The target is a tetratricopeptide repeat protein from Helicobacter pylori.

Target sequence: AKGVQKDLKKALANFKRGCHLKDGASCVSLGYMYEAGMNVRQNEEEALNLYKKGCSLKEGSGCYNVAVMYYTGKGAPKDLDKATSYYKKGCALGFSGSCKILEVVGKKSDNLQDDAQNDTQDDTQ

Starting binder sequence: MSEAIKEMEKLKKEIYEDAKEPIESIDNKEEVKNKIEEYIDEYAEAIVEAIKINPLSDKDIIFLIKQRHDLTNQLMFMFRVKNQ

Computed backbone of the complex, before any changes:
């Protein structure tokens, strides 16, 4: 057997089933198949949704993928605050790649007039 | 495209090729996952270093983040297909 490329149809079916059964890693793998157009029509919005599902199922690589898609504007409008939040989630779930990049992507370097306003209040009464 | 970006593209390809054999040959699932994370971390550290040494544009940084994203997913997908 030639390894991974031989069974893309089988892999698609297996990952769909696994994701339906709430296996987060399967959701992330299915998301990647949509992002890359592997045996499915490429769909970045669907990929993002599947990565979010993987993240919610505690698959740290899913959180990392969500972060990258928000950072780069793939599948959703670019949103650096969401990207940073999801990098932190991936790091906390033990996906070390999210931890190492967080220092770089978490800094906002292009704010023209940003001052230390500490905009951490996200709800108000 | 800057020299740093071209070097990073080459490094990504080298890491991908180097990782194939361990991913295919190691039977212990946790050991393979740790090995994949080592490869991904190697590339992440190279990105951090490139950004610190070179005043890269936002577009260059986004490109490198996409390269690491692609590498990470390629390696994890290989692992998951083998183990499914």
């Amino acid at each position: 057997a030639k390894g991974v490329q031989k069974d893309l149809k089988k892999a698609l079916a297996n990952f769909k089933r696994g994701c339906h059964l709430k296996d987060g890693a399967s959701c992330v793998s299915l998301g990647y198949m949509y992002e890359a157009g592997m045996n499915v029509r490429q769909n970045e919005e669907e990929a993002l949704n599947l990565y979010k599902k993987g993240c919610s199922l505690k698959e740290g690589s899913g959180c990392y993928n969500v972060a990258v898609m928000y950072y780069t504007g793939k599948g959703a409008p670019k949103d650096l605050d969401k990207a940073t939040s999801y990098y932190k989630k991936g790091c906390a779930l033990g996906f070390s790649g999210s931890c190492k990049i967080l220092e770089v992507v978490g800094k906002k370097s292009d704010n023209l007039q940003d001052d230390a306003q500490n905009d951490t209040q996200d709800d108000t009464q | 495209m800057s020299e740093a970006i071209k070097e990073m593209e080459k490094l990504k390809k080298e890491i991908y090729e180097d990782a194939k054999e361990p991913i295919e040959s190691i039977d212990n699932k946790e050991e393979v996952k740790n090995k994949i994370e080592e490869y991904i971390d190697e590339y992440a550290e190279a990105i951090v270093e490139a950004i610190k040494i070179n005043p890269l544009s936002d577009k260059d940084i986004i490109f490198l983040i996409k390269q690491r994203h692609d590498l990470t997913n390629q390696l994890m997908f290989m692992f998951r297909v083998k183990n499914q």

All structures and binding outcomes here are predictions about the interface, and none has been checked by experiment.

## Mutant 1: positions 58, 65 and 84

Asp58→Tyr + Ile65→Met + Gln84→Glu is predicted to bind more weakly than the starting binder, which is the initial baseline. In the baseline, Ile65 rests against target Val68 and Tyr71, Gln84 touches target Phe15, and Asp58 has no lasting partner. The mutant cannot be placed reliably on the target, and the loss cannot be assigned to any one edit.

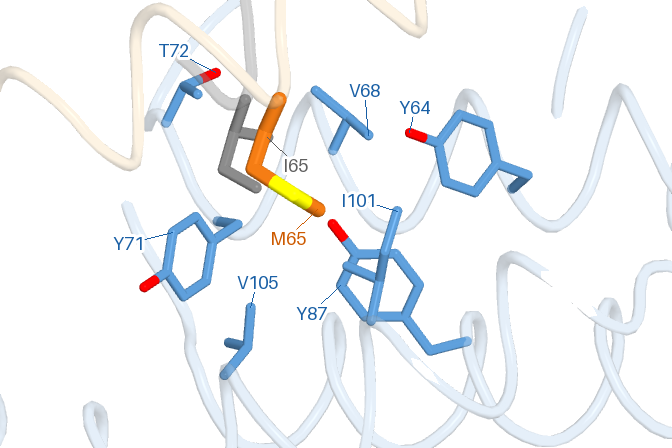
Ile65→Met, with the old side chain gray, the new one orange, and target residues including Val68 and Tyr71 blue. Each close-up shows one of several predicted models, with close polar atoms joined by dashes; the discussion ignores those that don't recur across predictions.

## Mutant 2: alanine at 77

With Phe77→Ala, computed binding goes down sharply. Phe77, on the binder's third helix, nestles among target Leu8, Phe15, Tyr32, Met33 and Met38. No dependable complex emerges for the mutant, probably because a lone methyl group leaves this hydrophobic pocket mostly empty.

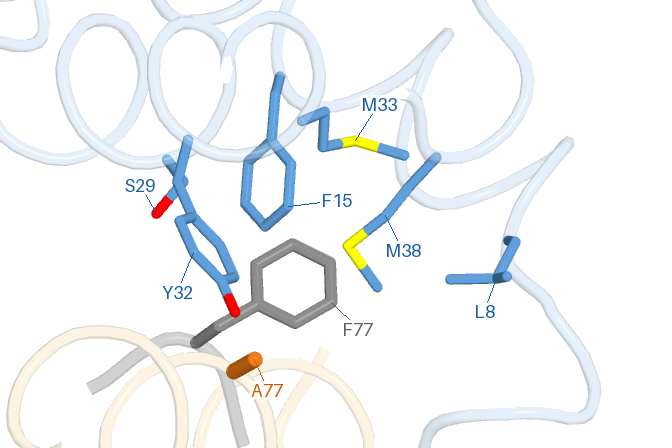
Phe77→Ala overlaid on the baseline pose, near target Leu8, Phe15, Tyr32, Met33 and Met38.

## Mutant 3: leucine at 77

Phe77→Leu leaves predicted affinity about the same. Leucine still reaches target Phe15, Tyr32 and Met38, though not Leu8 or Met33, and binder Thr72 loses touch with target Phe95. Set beside alanine, this suggests that the pocket needs hydrophobic bulk more than an aromatic ring. The baseline keeps Phe77.

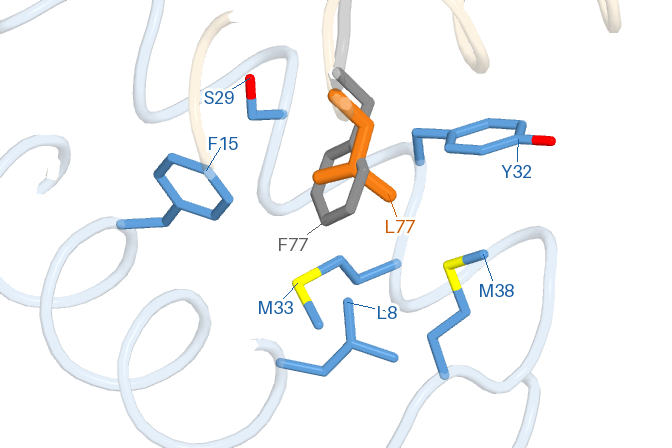
Phe77→Leu among target Phe15, Tyr32 and Met38.

## Mutant 4: positions 41, 77 and 80

Asp41→Pro + Phe77→Met + Arg80→Lys is expected to be a much weaker binder, and its position on the target is uncertain. Besides altering the pocket residue, it replaces Asp41, which hydrogen-bonds to target Ser96, and Arg80, which forms a salt bridge with target Glu59. Proline may also distort the binder's second helix, but the effects cannot be separated.

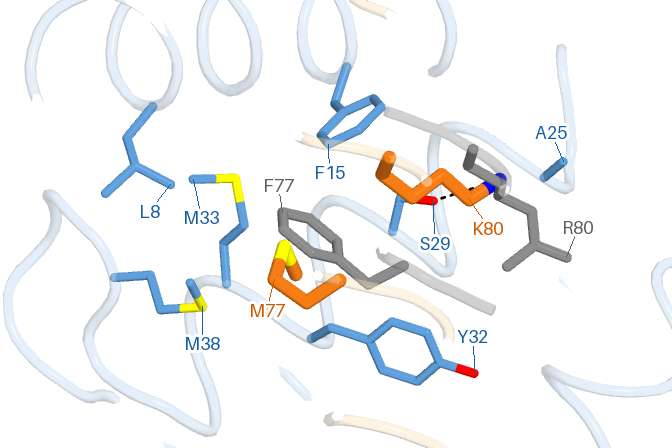
Phe77→Met + Arg80→Lys beside target Phe15, Ala25 and Tyr32.

## Mutant 5: alanine at 66

Lys66→Ala is predicted to bind about as tightly as the baseline and is not kept. Lysine leans on target Thr72, whereas alanine makes no persistent contact, so that interaction seems to contribute little.

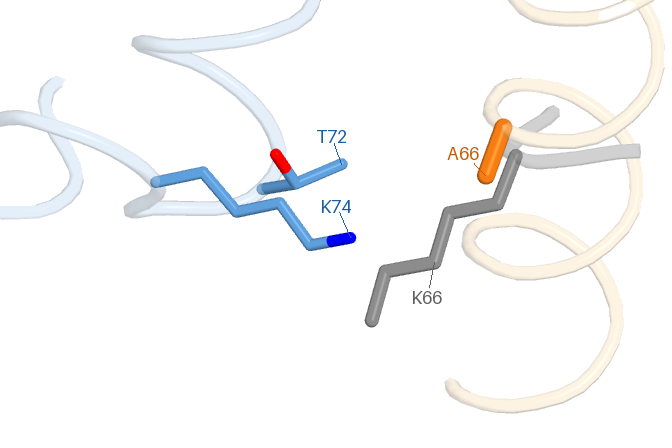
Lys66→Ala near target Thr72 and Lys74.

## Mutant 6: tyrosine at 65

Predicted affinity is lower with Ile65→Tyr. Isoleucine fits against target Val68 and Tyr71, while the tyrosine mutant has no well-defined binding mode. A long, rigid ring tipped with a hydroxyl may be too large or too polar for this hydrophobic spot.

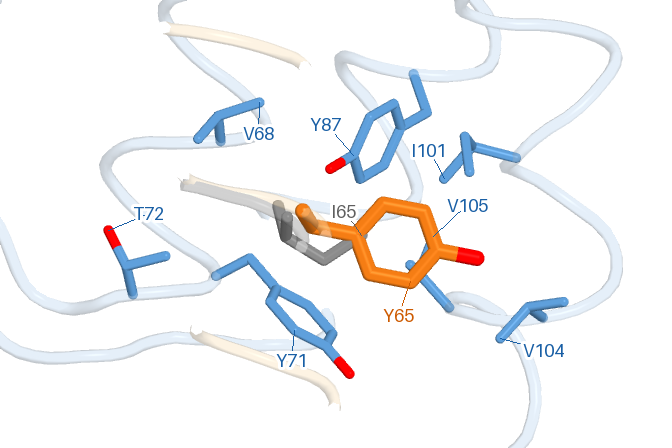
Ile65→Tyr overlaid on the baseline pose, near target Val68, Tyr71 and Ile101.

## Mutant 7: aspartate at 72

With Thr72→Asp, computed binding holds roughly steady. Threonine lies against target Tyr64 and Phe95, and aspartate engages neither consistently. These contacts appear dispensable, but without a gain the baseline retains threonine.

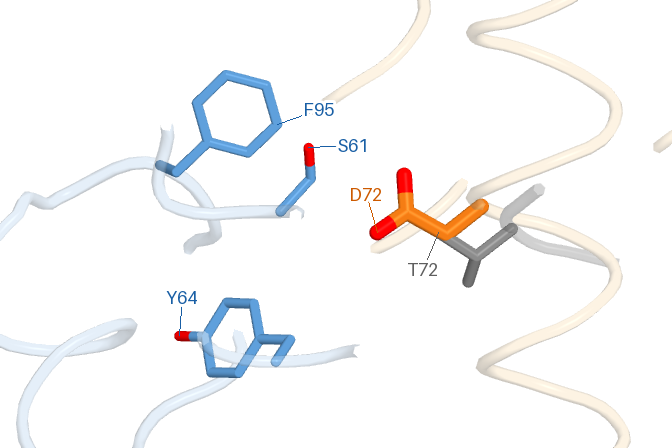
Thr72→Asp near target Ser61, Tyr64 and Phe95.

## Mutant 8: positions 58, 73 and 84

Asp58→Tyr + Asn73→Ser + Gln84→Asn is predicted to bind far more weakly. Binder Asn73 sits against target Tyr32 and hydrogen-bonds to target Asn65. Serine may be too short to do the same, and shortening Gln84 could cost its contact with target Phe15. With several edits and no trustworthy model of the complex, both ideas remain tentative.

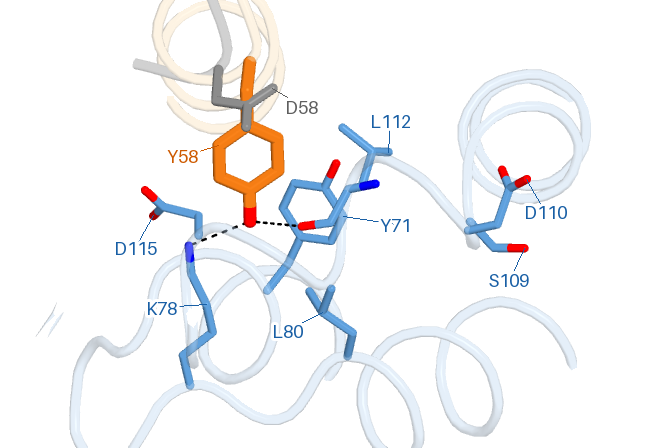
Asp58→Tyr with target residues including Tyr71, Lys78 and Leu80.

## Mutant 9: leucine at 73

Asn73→Leu is expected to be a weaker binder. Leucine is close to asparagine in size and shape, but its side chain cannot hydrogen-bond to target Asn65. The mutant's placement is unresolved, yet the result suggests that this position needs its polar amide.

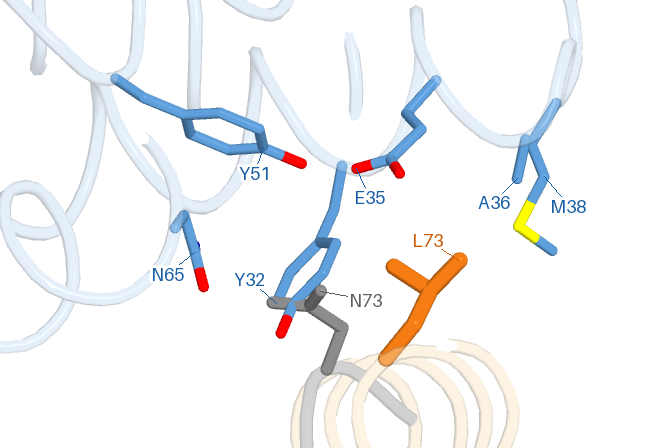
Asn73→Leu near target Tyr32, Glu35 and Asn65.

## Mutant 10: methionine at 37

Predicted affinity is essentially unchanged by Glu37→Met. On the binder's second helix, glutamate only grazes target Gly94, Phe95 and Ser96, while methionine settles against Phe95. An added hydrophobic contact does not always pay, and the edit is dropped.

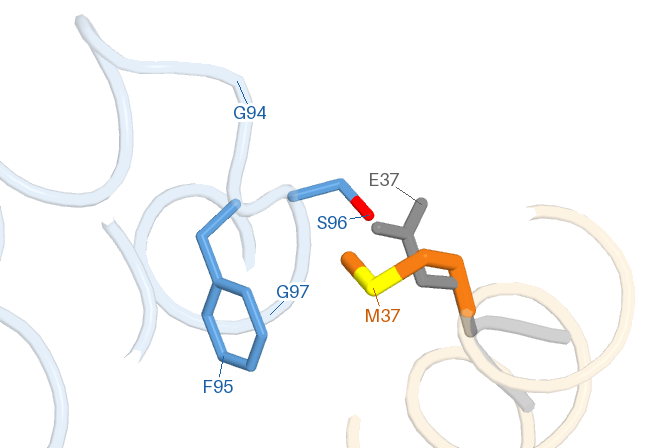
Glu37→Met beside target Gly94, Phe95 and Ser96.

## Mutant 11: phenylalanine at 80

Computed binding goes down with Arg80→Phe. Arginine does two jobs, lying along target Phe15 and Ala25 while pairing its charge with target Glu59. Phenylalanine offers a nonpolar surface but no salt bridge, which may explain why the mutant finds no convincing fit.

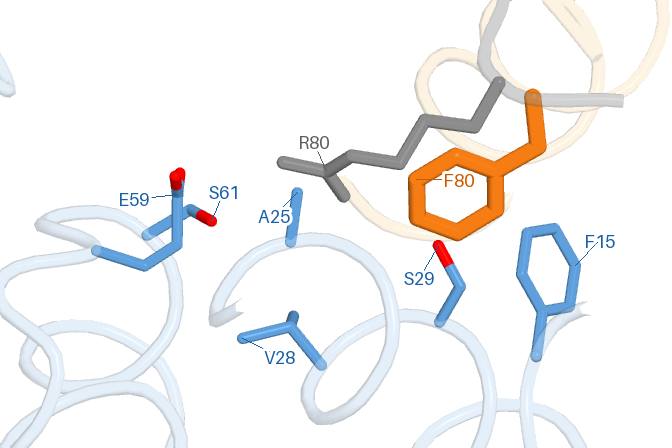
Arg80→Phe overlaid on the baseline pose, near target Phe15, Ala25 and Glu59.

## Mutant 12: positions 37, 45 and 65

Glu37→Asp + Glu45→Lys + Ile65→Val is expected to bind about as well as the baseline, which is still the starting design. Asp37 has no regular partner, the charge reversal at 45 removes a salt bridge with target Lys100, and Val65 keeps target Val68 but loses Tyr71. Unless the edits offset one another, neither lost interaction is critical.

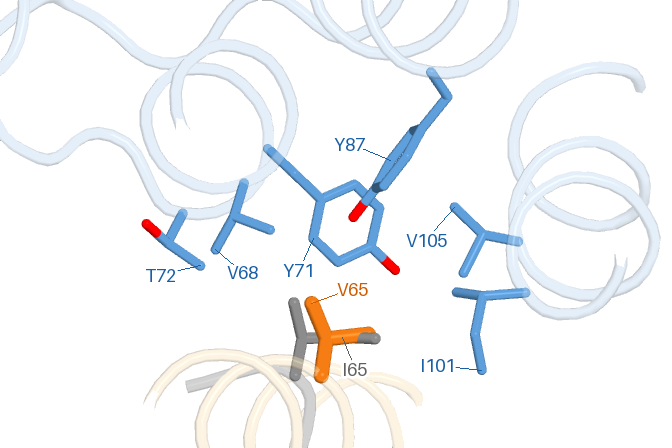
Ile65→Val near target Val68 and Tyr71.

## Mutant 13: threonine at 62

Ile62→Thr is predicted to bind more tightly and becomes the baseline. Isoleucine, early in the third helix, touches target Tyr71 and Thr72, whereas threonine touches only Thr72. The contacts do not explain the gain, although a smaller, more polar residue may suit this spot.

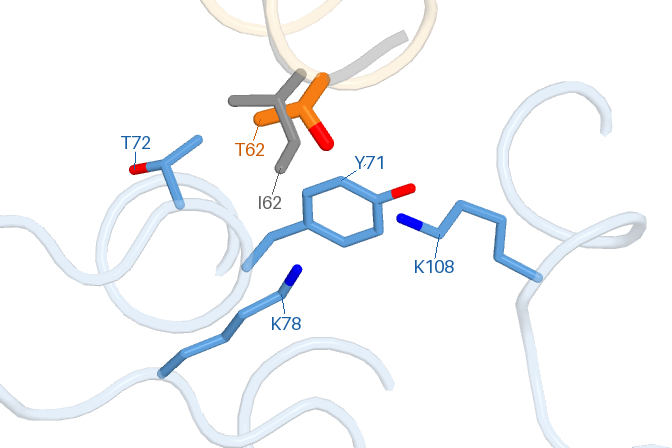
Ile62→Thr beside target Tyr71 and Thr72.

## Mutant 14: positions 41, 62 and 73

For Asp41→Gln + Thr62→Ser + Asn73→Leu, predicted affinity is far lower than for the new baseline. There, Asp41 rests on target Lys100 and Thr62 on target Thr72, but the mutant's contacts cannot be read with confidence. Leu73 again removes the amide that bonds to target Asn65 and was harmful alone, so it probably accounts for part of the drop.

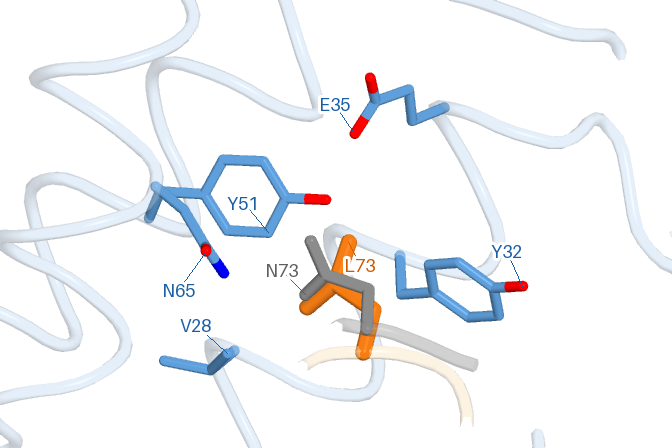
Asn73→Leu with target Val28, Tyr32 and Asn65.

## Mutant 15: glutamine at 51

Ile51→Gln is expected to be a much stronger binder, and the edit joins Thr62 in the baseline. Isoleucine, on the second helix, presses against target Val104. Glutamine merely brushes it, and binder Thr62 also loses its contact with target Thr72. These losses do not account for so large a gain; one possibility is that a polar residue here lets the helices settle more favorably.

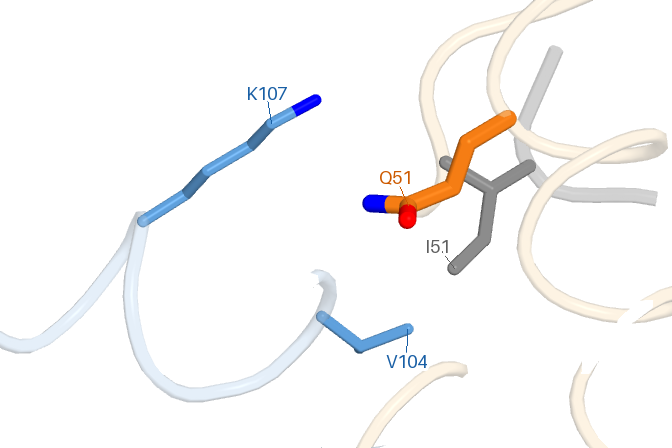
Ile51→Gln near target Val104 and Lys107.

## Mutant 16: phenylalanine at 16

Tyr16→Phe leaves computed binding about where it was and is not adopted. The position lies on the binder's first helix, and neither ring makes sustained contact with the target, so removing the hydroxyl presumably matters little to the interface.

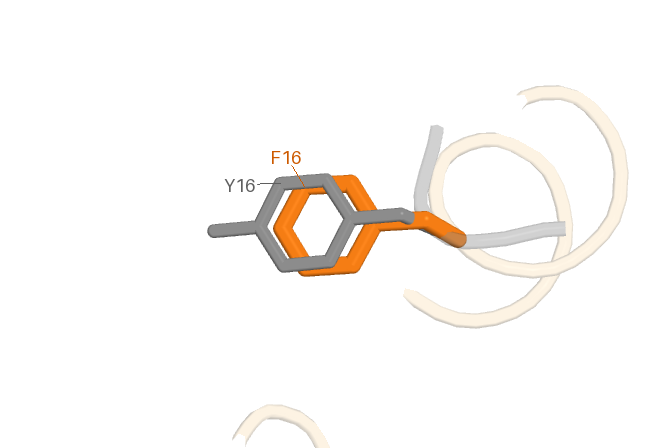
Tyr16→Phe, with no target residue close enough to show.

## Mutant 17: positions 61, 69 and 77

Ile61→Glu + His69→Arg + Phe77→Tyr is predicted to bind much more weakly, and in a different orientation. In the baseline, Ile61 touches target Lys108, while His69 hydrogen-bonds to target Glu35 and Asn65 and leans on Val68. In the mutant, Glu61 has no stable partner, Arg69 pairs with target Asp23 beside Phe15, Ala25 and Ser26, and Tyr77 leaves the hydrophobic pocket for target Tyr64, Phe95 and Gly97. The new contacts apparently cannot replace the original arrangement, though no single edit can be blamed.

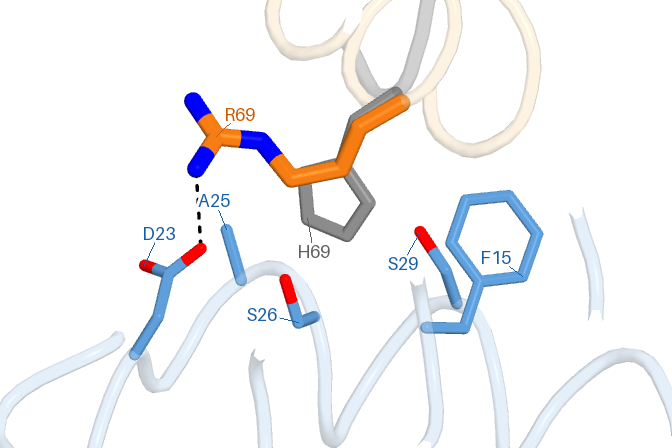
His69→Arg with the old binder overlaid on the new pose, near target Phe15, Asp23, Ala25 and Ser26.

## Mutant 18: positions 44, 68 and 76

With Ala44→Thr + Arg68→Glu + Met76→Leu, computed binding goes up, and all three edits are kept. Thr44 retains alanine's contact with target Lys100 and adds Ile101. Arg68 hydrogen-bonds to the backbone of target Gly97, whereas Glu68 lies against target Tyr64 and hydrogen-bonds to it. Leu76 meets target Phe95, where methionine has no lasting contact. Elsewhere, binder Ile65 reaches target Ile101, and His69 gains a backbone hydrogen bond with target Tyr64. Added nonpolar packing and polar bonding may both help, but the credit belongs to the set.

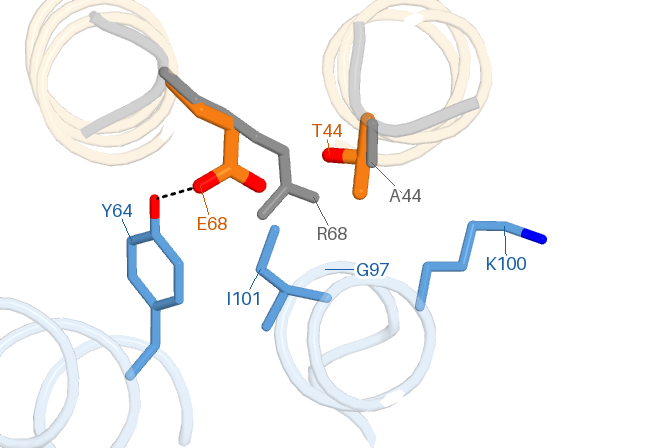
Arg68→Glu + Ala44→Thr near target Tyr64, Gly97, Lys100 and Ile101.

## The resulting design

The best design is mutant 18, which carries Ala44→Thr + Ile51→Gln + Ile62→Thr + Arg68→Glu + Met76→Leu. Its interface is modelled with confidence, and its predicted affinity is far higher than that of the starting binder.

Final sequence: MSEAIKEMEKLKKEIYEDAKEPIESIDNKEEVKNKIEEYIDEYTEAIVEAQKINPLSDKDITFLIKQEHDLTNQLLFMFRVKNQ

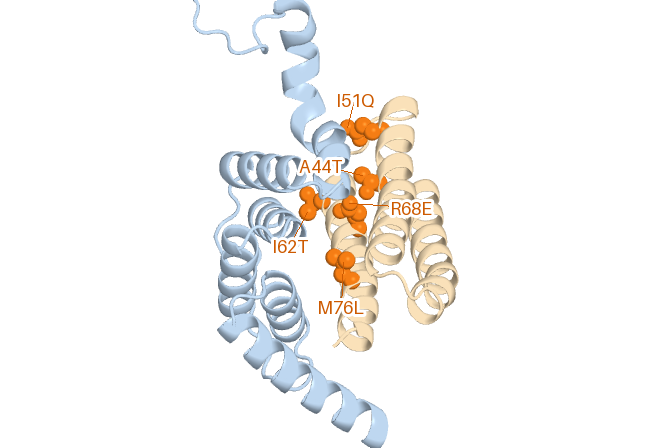
The whole final complex, with the target pale blue, the binder pale orange and the side chains changed from the start as orange spheres.

## What this target wants from a binder

The predictions favor a binder whose third helix combines hydrophobic anchors with specific polar groups. Position 77 needs a bulky nonpolar side chain, phenylalanine or leucine, for the pocket around target Phe15, Tyr32 and Met38. Position 65 suits a compact branched residue against target Val68, with isoleucine retained and valine tolerated in combination. Asn73 supplies an amide for target Asn65, and Arg80 supplies both packing and a charge for target Glu59. His69 links target Glu35 and Asn65, although its role is never tested alone.

The predictions also favor Thr44, Glu68 and Leu76 together, facing target Ile101, Tyr64 and Phe95 respectively. Glutamine at 51 and threonine at 62 are preferred to isoleucine, even though they touch the target less. Binder positions 16, 37, 45, 66 and 72 tolerate the replacements tried.

To preserve predicted binding, avoid a tiny residue at 77, tyrosine at 65, nonpolar replacements at 73 or 80, and combinations that shift the third helix away from these partners.